# Designing a minibinder for a bS18 acetyltransferase

How can a small helical protein fit a surface that mixes aromatic rings, acids and bases? Covering rings calls for nonpolar side chains, while burying charged groups costs them their water. This site on the [ribosomal protein bS18]-alanine N-acetyltransferase of an unclassified Acidobacteriota bacterium poses both problems.

Target: MEVRIRKVRKSDVDRIVDIERSWHHLSHWSIDSYYRLLNDDSFTSSFVAELEEESGSNSIVGFVIFHIAADVSEIYNIAVENGHARSGIGKQLMTAAIEESARRKARKVILEVRKSNNPAINFYLGFTFKIAGERKSYYSNPIEDAYVMELDISD

Starting binder, 69 residues: SLLLLFLQLFHMEVVRFKKGHAGDEENKEEGREIMRKKKDEFLEVAKKYLSEDELEEFDEKAEKIILII

Predicted structure:
């Protein structure tokens, strides 16, 4: 069955939390924070990747969360369930976020990433993001600098 | 509207802070206090552009946004 990218629904939040927490090395937002961000807040956009399983049920296997303010789109989080890594789902999610950002007239997309997270950095470089700066000691648990990466989508 | 823009920018600041401090439940109140100071900075700039009613609305909604922390 193929993967479908769609807008988040309130019923997806528990599954989004599960996916995020499947990455044991990441610091995690609380479930309350996810609910506030995705249900009670009109500023945030999110897509999910939905896979139809052999049982005929659908499961959420990835998500992206981003926000557009003025002419800037910021990717807050993007994740694919560990068992579905390297399946192209991350590319579909990022593409959807970039396309929605462009539709809503953003001129650039920005994000932060741990300097040590080479797989993620290489993923973003594949979309032609560039390292545009750093935020010193931006991450906690453990403390680590972030790269700020930027993609120009003006045209 | 300018009110919406100020709220969007403040929201972006709050979530960016949360992203760097994910899982930091022991420091939640400290993080909220940091963001309240940031809210006050936003209010100082916003009073050059927003009406009294809009400033009250910004303040109220910004406090709700801080709860994301």
């Amino acid at each position: 069955m193929e993967v479908r990218i769609r807008k988040v629904r309130k019923s997806d939040v528990d599954r989004i939390v599960d996916i995020e927490r499947s990455w044991h090395h990441l610091s995690h937002w609380s479930i309350d924070s996810y609910y506030r961000l995705l249900n009670d807040d009109s500023f945030t956009s999110s897509f999910v990747a939905e896979l139809e399983e052999e049982s005929g049920s659908n499961s959420i296997v990835g998500f992206v969360i981003f926000h557009i303010a003025a002419d800037v789109s910021e990717i807050y989080n993007i994740a694919v369930e560990n068992g579905h890594a390297r399946s192209g789902i991350g590319k579909q999610l990022m593409t959807a976020a970039i396309e929605e950002s462009a539709r809503r007239k953003a001129r650039k997309v920005i994000l932060e990433v741990r300097k040590s997270n080479n797989p993620a950095i290489n993923f973003y470089l594949g979309f032609t993001f560039k390292i545009a700066g750093e935020r010193k000691s931006y991450y906690s648990n453990p403390i680590e600098d972030a790269y700020v990466m930027e993609l120009d989508i003006s045209d | 509207s300018l009110l919406l823009l100020f709220l969007q920018l403040f929201h972006m600041e709050v979530v960016r802070f949360k992203k760097g401090h994910a899982g930091d439940e022991e420091n939640k109140e400290e993080g909220r206090e940091i963001m309240r100071k940031k809210k006050d900075e936003f209010l100082e700039v916003a009073k050059k552009y927003l009406s009294e009613d809009e400033l009250e609305e910004f303040d109220e909604k910004a406090e709700k946004i801080i709860l994301i922390i």

All structures and outcomes are computed, with each mutation's effect inferred from a predicted interface and never measured. The binder meets the target through helix 1, the following loop and the end of helix 3. Each mutant is built on, and compared with, the best design so far. Mutated residues always belong to the binder.

## Arg16 to Ala

Problem: What does Arg16 to Ala do in helix 1?

Solution: The mutant ranks worse. Arginine forms salt bridges with target Glu74 and Glu112, while alanine keeps only the backbone hydrogen bond to target Tyr138. The bridges apparently outweigh any repulsion from nearby target Arg135.

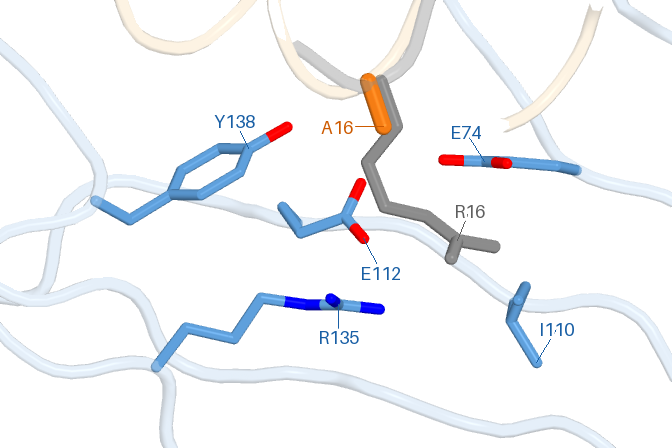
Arg16 to Ala near Glu74 and Glu112, with the old side chain gray, the new one orange and target residues blue. In every panel, a dashed line is a polar contact in that particular model; the text goes by what most predictions agree on, which may be fewer bonds.

## Gln8 to Trp, Met12 to Lys, Leu67 to Val

Problem: How do Gln8 to Trp, Met12 to Lys and Leu67 to Val fare together?

Solution: They give a far poorer predicted binder, with no reliable placement. The original residues touch target Phe43, Glu74 and Arg36 respectively, but no single mutation can be blamed.

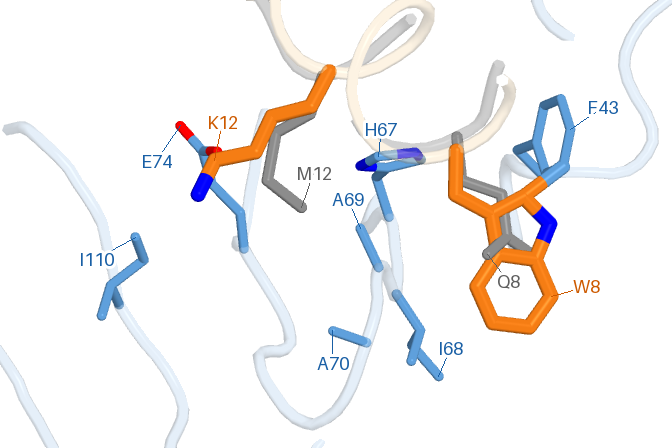
Gln8 to Trp and Met12 to Lys near target Phe43, His67 and Glu74.

## Arg16 to Gln

Problem: What follows from Arg16 to Gln?

Solution: It ranks worse. Glutamine hydrogen-bonds to target Glu74 and Arg135 but cannot form salt bridges, suggesting that polarity is no substitute for charge here.

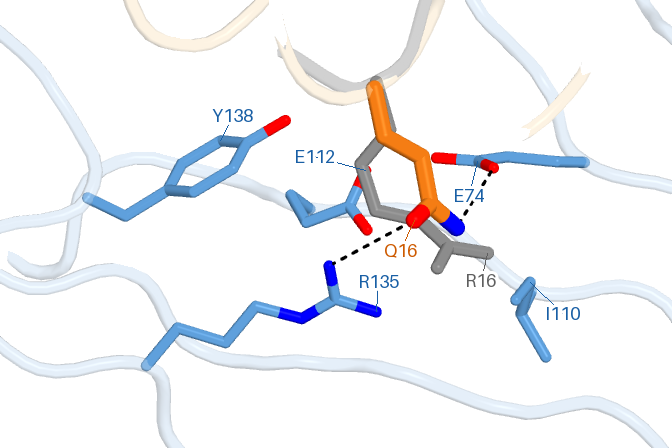
Arg16 to Gln near target Glu74, Glu112 and Arg135.

## Ile68 to Asp

Problem: What does Ile68 to Asp do in helix 3?

Solution: This mutant ranks far worse, and its position on the target becomes uncertain. Isoleucine's backbone hydrogen bond to target Ser33 does not explain that. Aspartate may be costly to dehydrate here, or may weaken the helix.

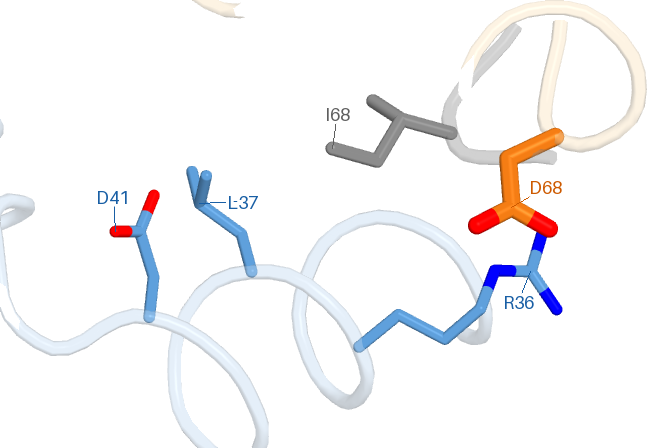
Ile68 to Asp near target Arg36, Leu37 and Asp41.

## Lys19 to Val

Problem: How does Lys19 to Val affect helix 1?

Solution: The result is a poorer predicted binder. Lysine pairs with target Glu112 and hydrogen-bonds to the backbone of target Ile75, Tyr76 and Glu112. Valine merely rests against target Trp29, Tyr76 and Tyr138, which seems insufficient compensation.

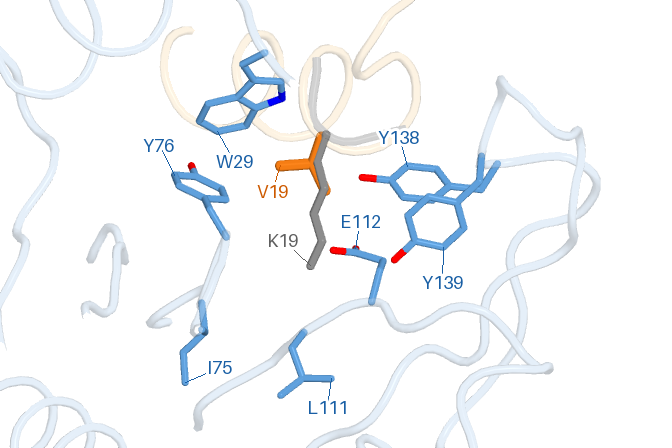
Lys19 to Val near target Trp29, Tyr76 and Glu112.

## Lys18 to Ile, Lys19 to Leu, Glu25 to Asp

Problem: What comes of Lys18 to Ile, Lys19 to Leu and Glu25 to Asp?

Solution: The combination ranks worse. Ile18 still touches target Trp29, and loop position 25 remains peripheral. Leu19 gives up lysine's polar contacts, a plausible but unisolated cause.

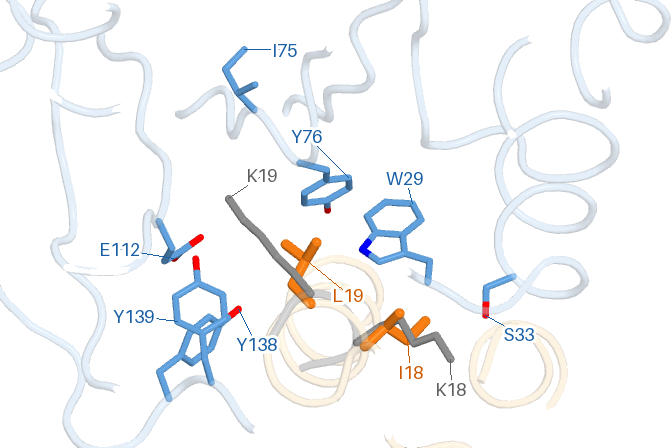
Lys18 to Ile and Lys19 to Leu near target Trp29, Tyr76 and Glu112.

## Lys18 to Tyr, Ala22 to His, Gly23 to Ser

Problem: How do Lys18 to Tyr, Ala22 to His and Gly23 to Ser compare?

Solution: The ranking is about the same, so the starting design stays. Tyr18 adds hydrogen bonds to target Ser30 and Ser33, and His22 reaches target Asn141. Ser23 loses glycine's backbone bond to target His28. Gains and losses may cancel.

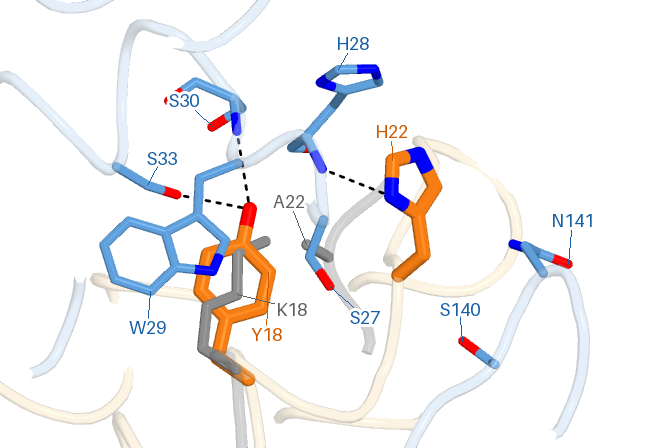
Lys18 to Tyr and Ala22 to His near target His28, Trp29 and Ser33.

## Gln8 to Met, Arg16 to Trp, Ile68 to Ala

Problem: What happens with Gln8 to Met, Arg16 to Trp and Ile68 to Ala?

Solution: The mutant ranks far worse and has no dependable binding arrangement. Tryptophan cannot reproduce arginine's salt bridges, though the other mutations may contribute.

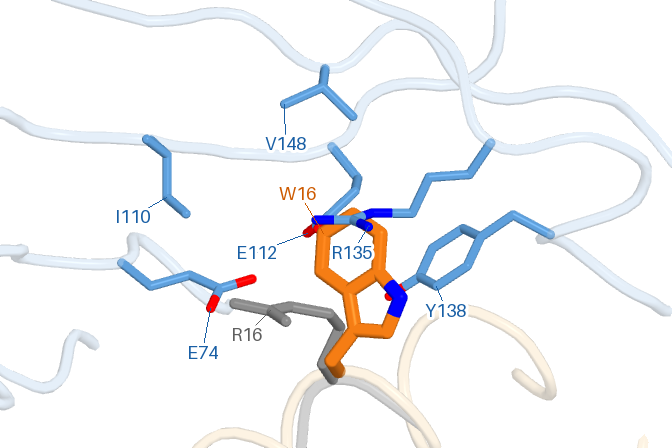
Arg16 to Trp, overlaid on the earlier design's pose, near target Glu74, Glu112 and Tyr138.

## Met12 to Ser, Lys19 to Arg, Asp24 to Gln

Problem: What do Met12 to Ser, Lys19 to Arg and Asp24 to Gln do together?

Solution: They make a better predicted binder, and all three are carried forward. Ser12 trades methionine's packing on target His67, Ala69 and Glu74 for a hydrogen bond to Glu74. Arg19 keeps the salt bridge to target Glu112 and adds contact with target Trp29, chemistry that suits a flat, charged group. Loop position 24 stays marginal. The credit cannot be divided.

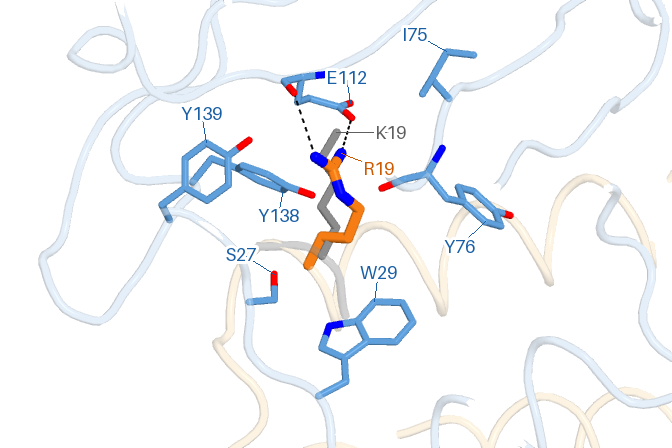
Lys19 to Arg near target Trp29, Tyr76 and Glu112.

## Ser12 to Asn

Problem: What is the effect of Ser12 to Asn?

Solution: It ranks far worse, leaving no trustworthy model of the complex. Asparagine may be unable to match serine's hydrogen bond to target Glu74. Size alone is an unlikely reason, since the larger methionine fits earlier.

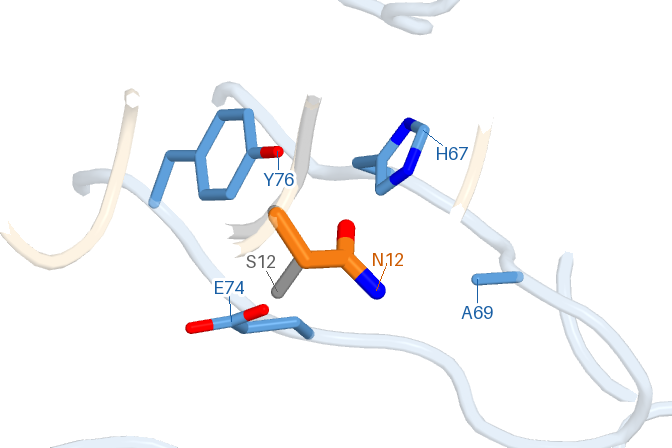
Ser12 to Asn, overlaid on the earlier design's pose, near target His67 and Glu74.

## Ser12 to Asp

Problem: And Ser12 to Asp?

Solution: This is a far poorer predicted binder, again without a reliable placement. Aspartate could repel target Glu74, but neutral asparagine also fares badly, so their shared short, branched, polar shape may matter.

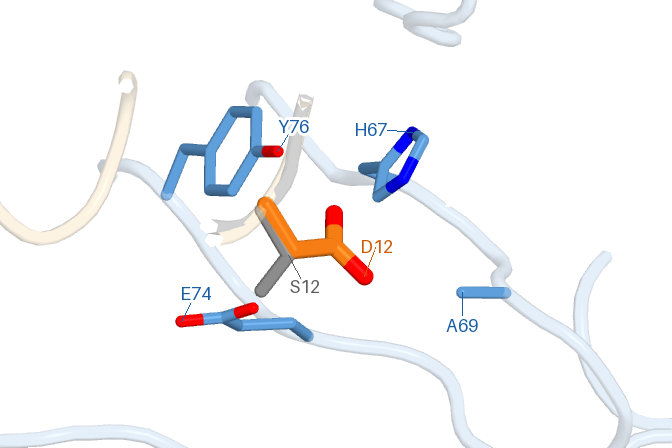
Ser12 to Asp, overlaid on the earlier design's pose, near target His67 and Glu74.

## Lys18 to Leu

Problem: What does Lys18 to Leu do in helix 1?

Solution: It ranks better and joins the best design so far. Both residues lie against target Trp29, and leucine plausibly suits that ring while favoring the helix. Neighboring binder Arg19 also rearranges, losing some contacts but gaining a salt bridge to target Glu74 and a hydrogen bond to target Tyr138.

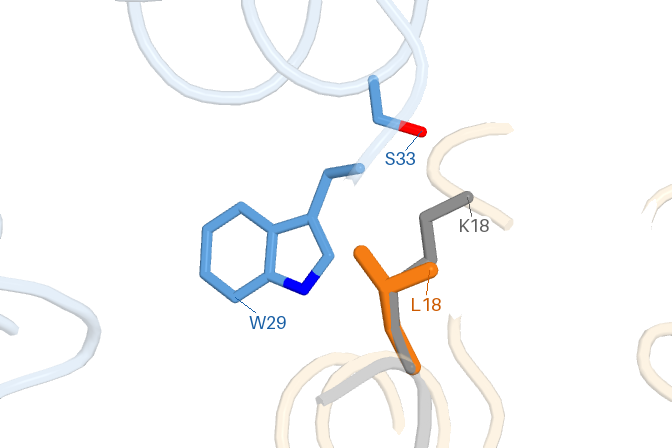
Lys18 to Leu near target Trp29 and Ser33.

## Gln8 to Arg

Problem: How does Gln8 to Arg fare?

Solution: The ranking barely moves, and glutamine stays. Arginine keeps the contacts with target His67 and Ala69 and adds hydrogen bonds to the target's backbone at Phe43 and Ile68. Repulsion from target Arg104 may offset them.

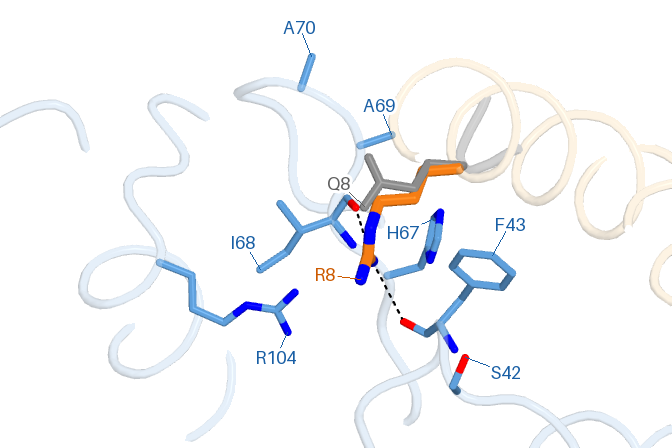
Gln8 to Arg near target Phe43, His67 and Arg104.

## Arg19 to Val

Problem: What follows from Arg19 to Val?

Solution: The mutant is a far poorer predicted binder. Valine touches the target's aromatic rings but loses the salt bridges to target Glu74 and Glu112, along with arginine's side-chain hydrogen bonds. Again, this position seems to need a long, positive side chain.

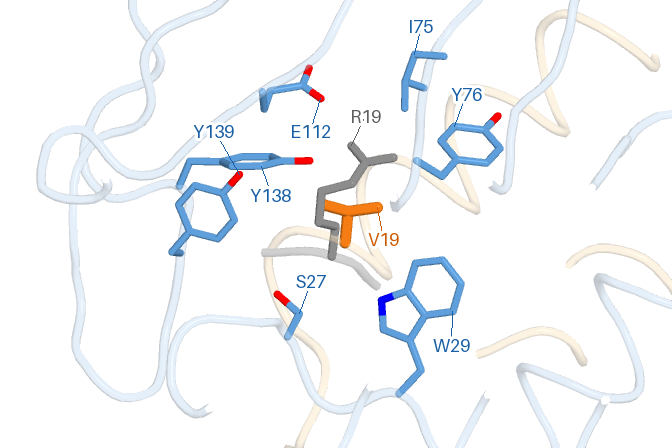
Arg19 to Val near target Trp29, Glu112 and Tyr138.

## Ile65 to Lys

Problem: What does Ile65 to Lys do in helix 3?

Solution: It ranks worse, although lysine still touches target Phe43 and gains a salt bridge to target Asp41. Isoleucine may cover the ring better, and binder Arg19 also loses its bridge to target Glu74.

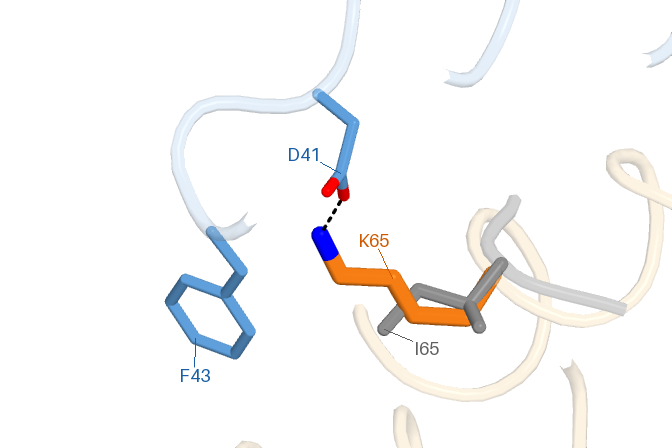
Ile65 to Lys near target Asp41 and Phe43.

## Leu9 to Trp

Problem: How does Leu9 to Trp affect helix 1?

Solution: The ranking is essentially unchanged, and leucine stays. Both side chains only graze the target near Ala69, so the added bulk probably has little to cover.

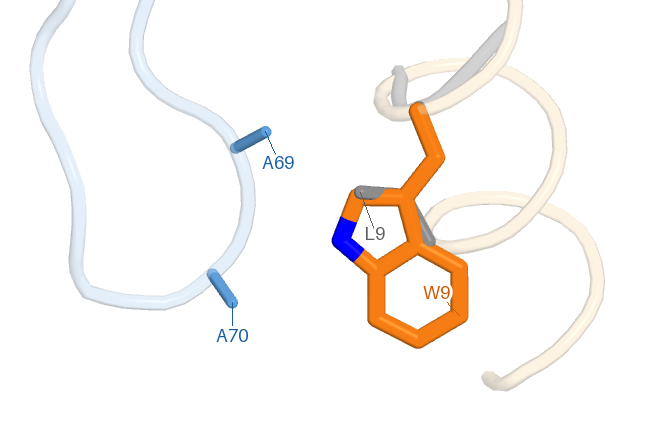
Leu9 to Trp near target Ala69 and Ala70.

## Gln8 to Ser, Arg16 to Tyr, Leu67 to Glu

Problem: What comes of Gln8 to Ser, Arg16 to Tyr and Leu67 to Glu?

Solution: Together they rank far worse. Glu67 gains a salt bridge to target Arg36, but Ser8 loses contact with target His67 and Ala69, and Tyr16 forfeits arginine's salt bridges. That last loss fits earlier results, though it is not isolated here.

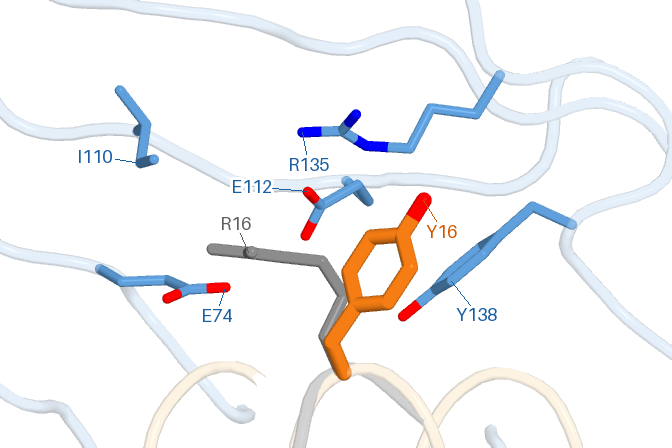
Arg16 to Tyr near target Glu74, Glu112 and Arg135.

## The resulting design

The best design carries Met12 to Ser, Lys18 to Leu, Lys19 to Arg and Asp24 to Gln. It is a better predicted binder than the start, with a confidently modelled interface.

Final binder: SLLLLFLQLFHSEVVRFLRGHAGQEENKEEGREIMRKKKDEFLEVAKKYLSEDELEEFDEKAEKIILII

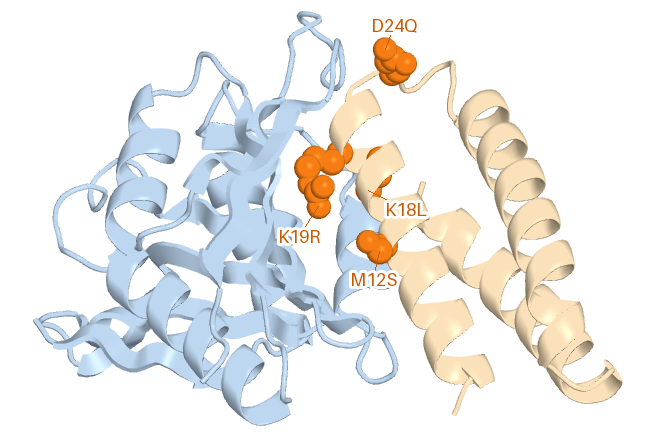
The final complex, with the target pale blue, the binder pale orange and the changed side chains as orange spheres.

## What this target wants

The predictions favor long, positive side chains at binder positions 16 and 19, where arginines pair with target Glu74 and Glu112. They also favor Leu18 against target Trp29, and accommodate Ser12 as a hydrogen-bond donor to Glu74.

Binder Leu4, Leu7, His11 and Ile65 cover target Phe43, while binder Ile68 rests on target Leu37. Of these, only positions 65 and 68 are varied, and both favor isoleucine over the charged replacement tried.

The predictions argue against neutral residues at binder positions 16 and 19, asparagine or aspartate at 12, lysine at 65 and aspartate at 68. Extra contacts at position 8 and extra bulk at 9 bring no clear predicted gain.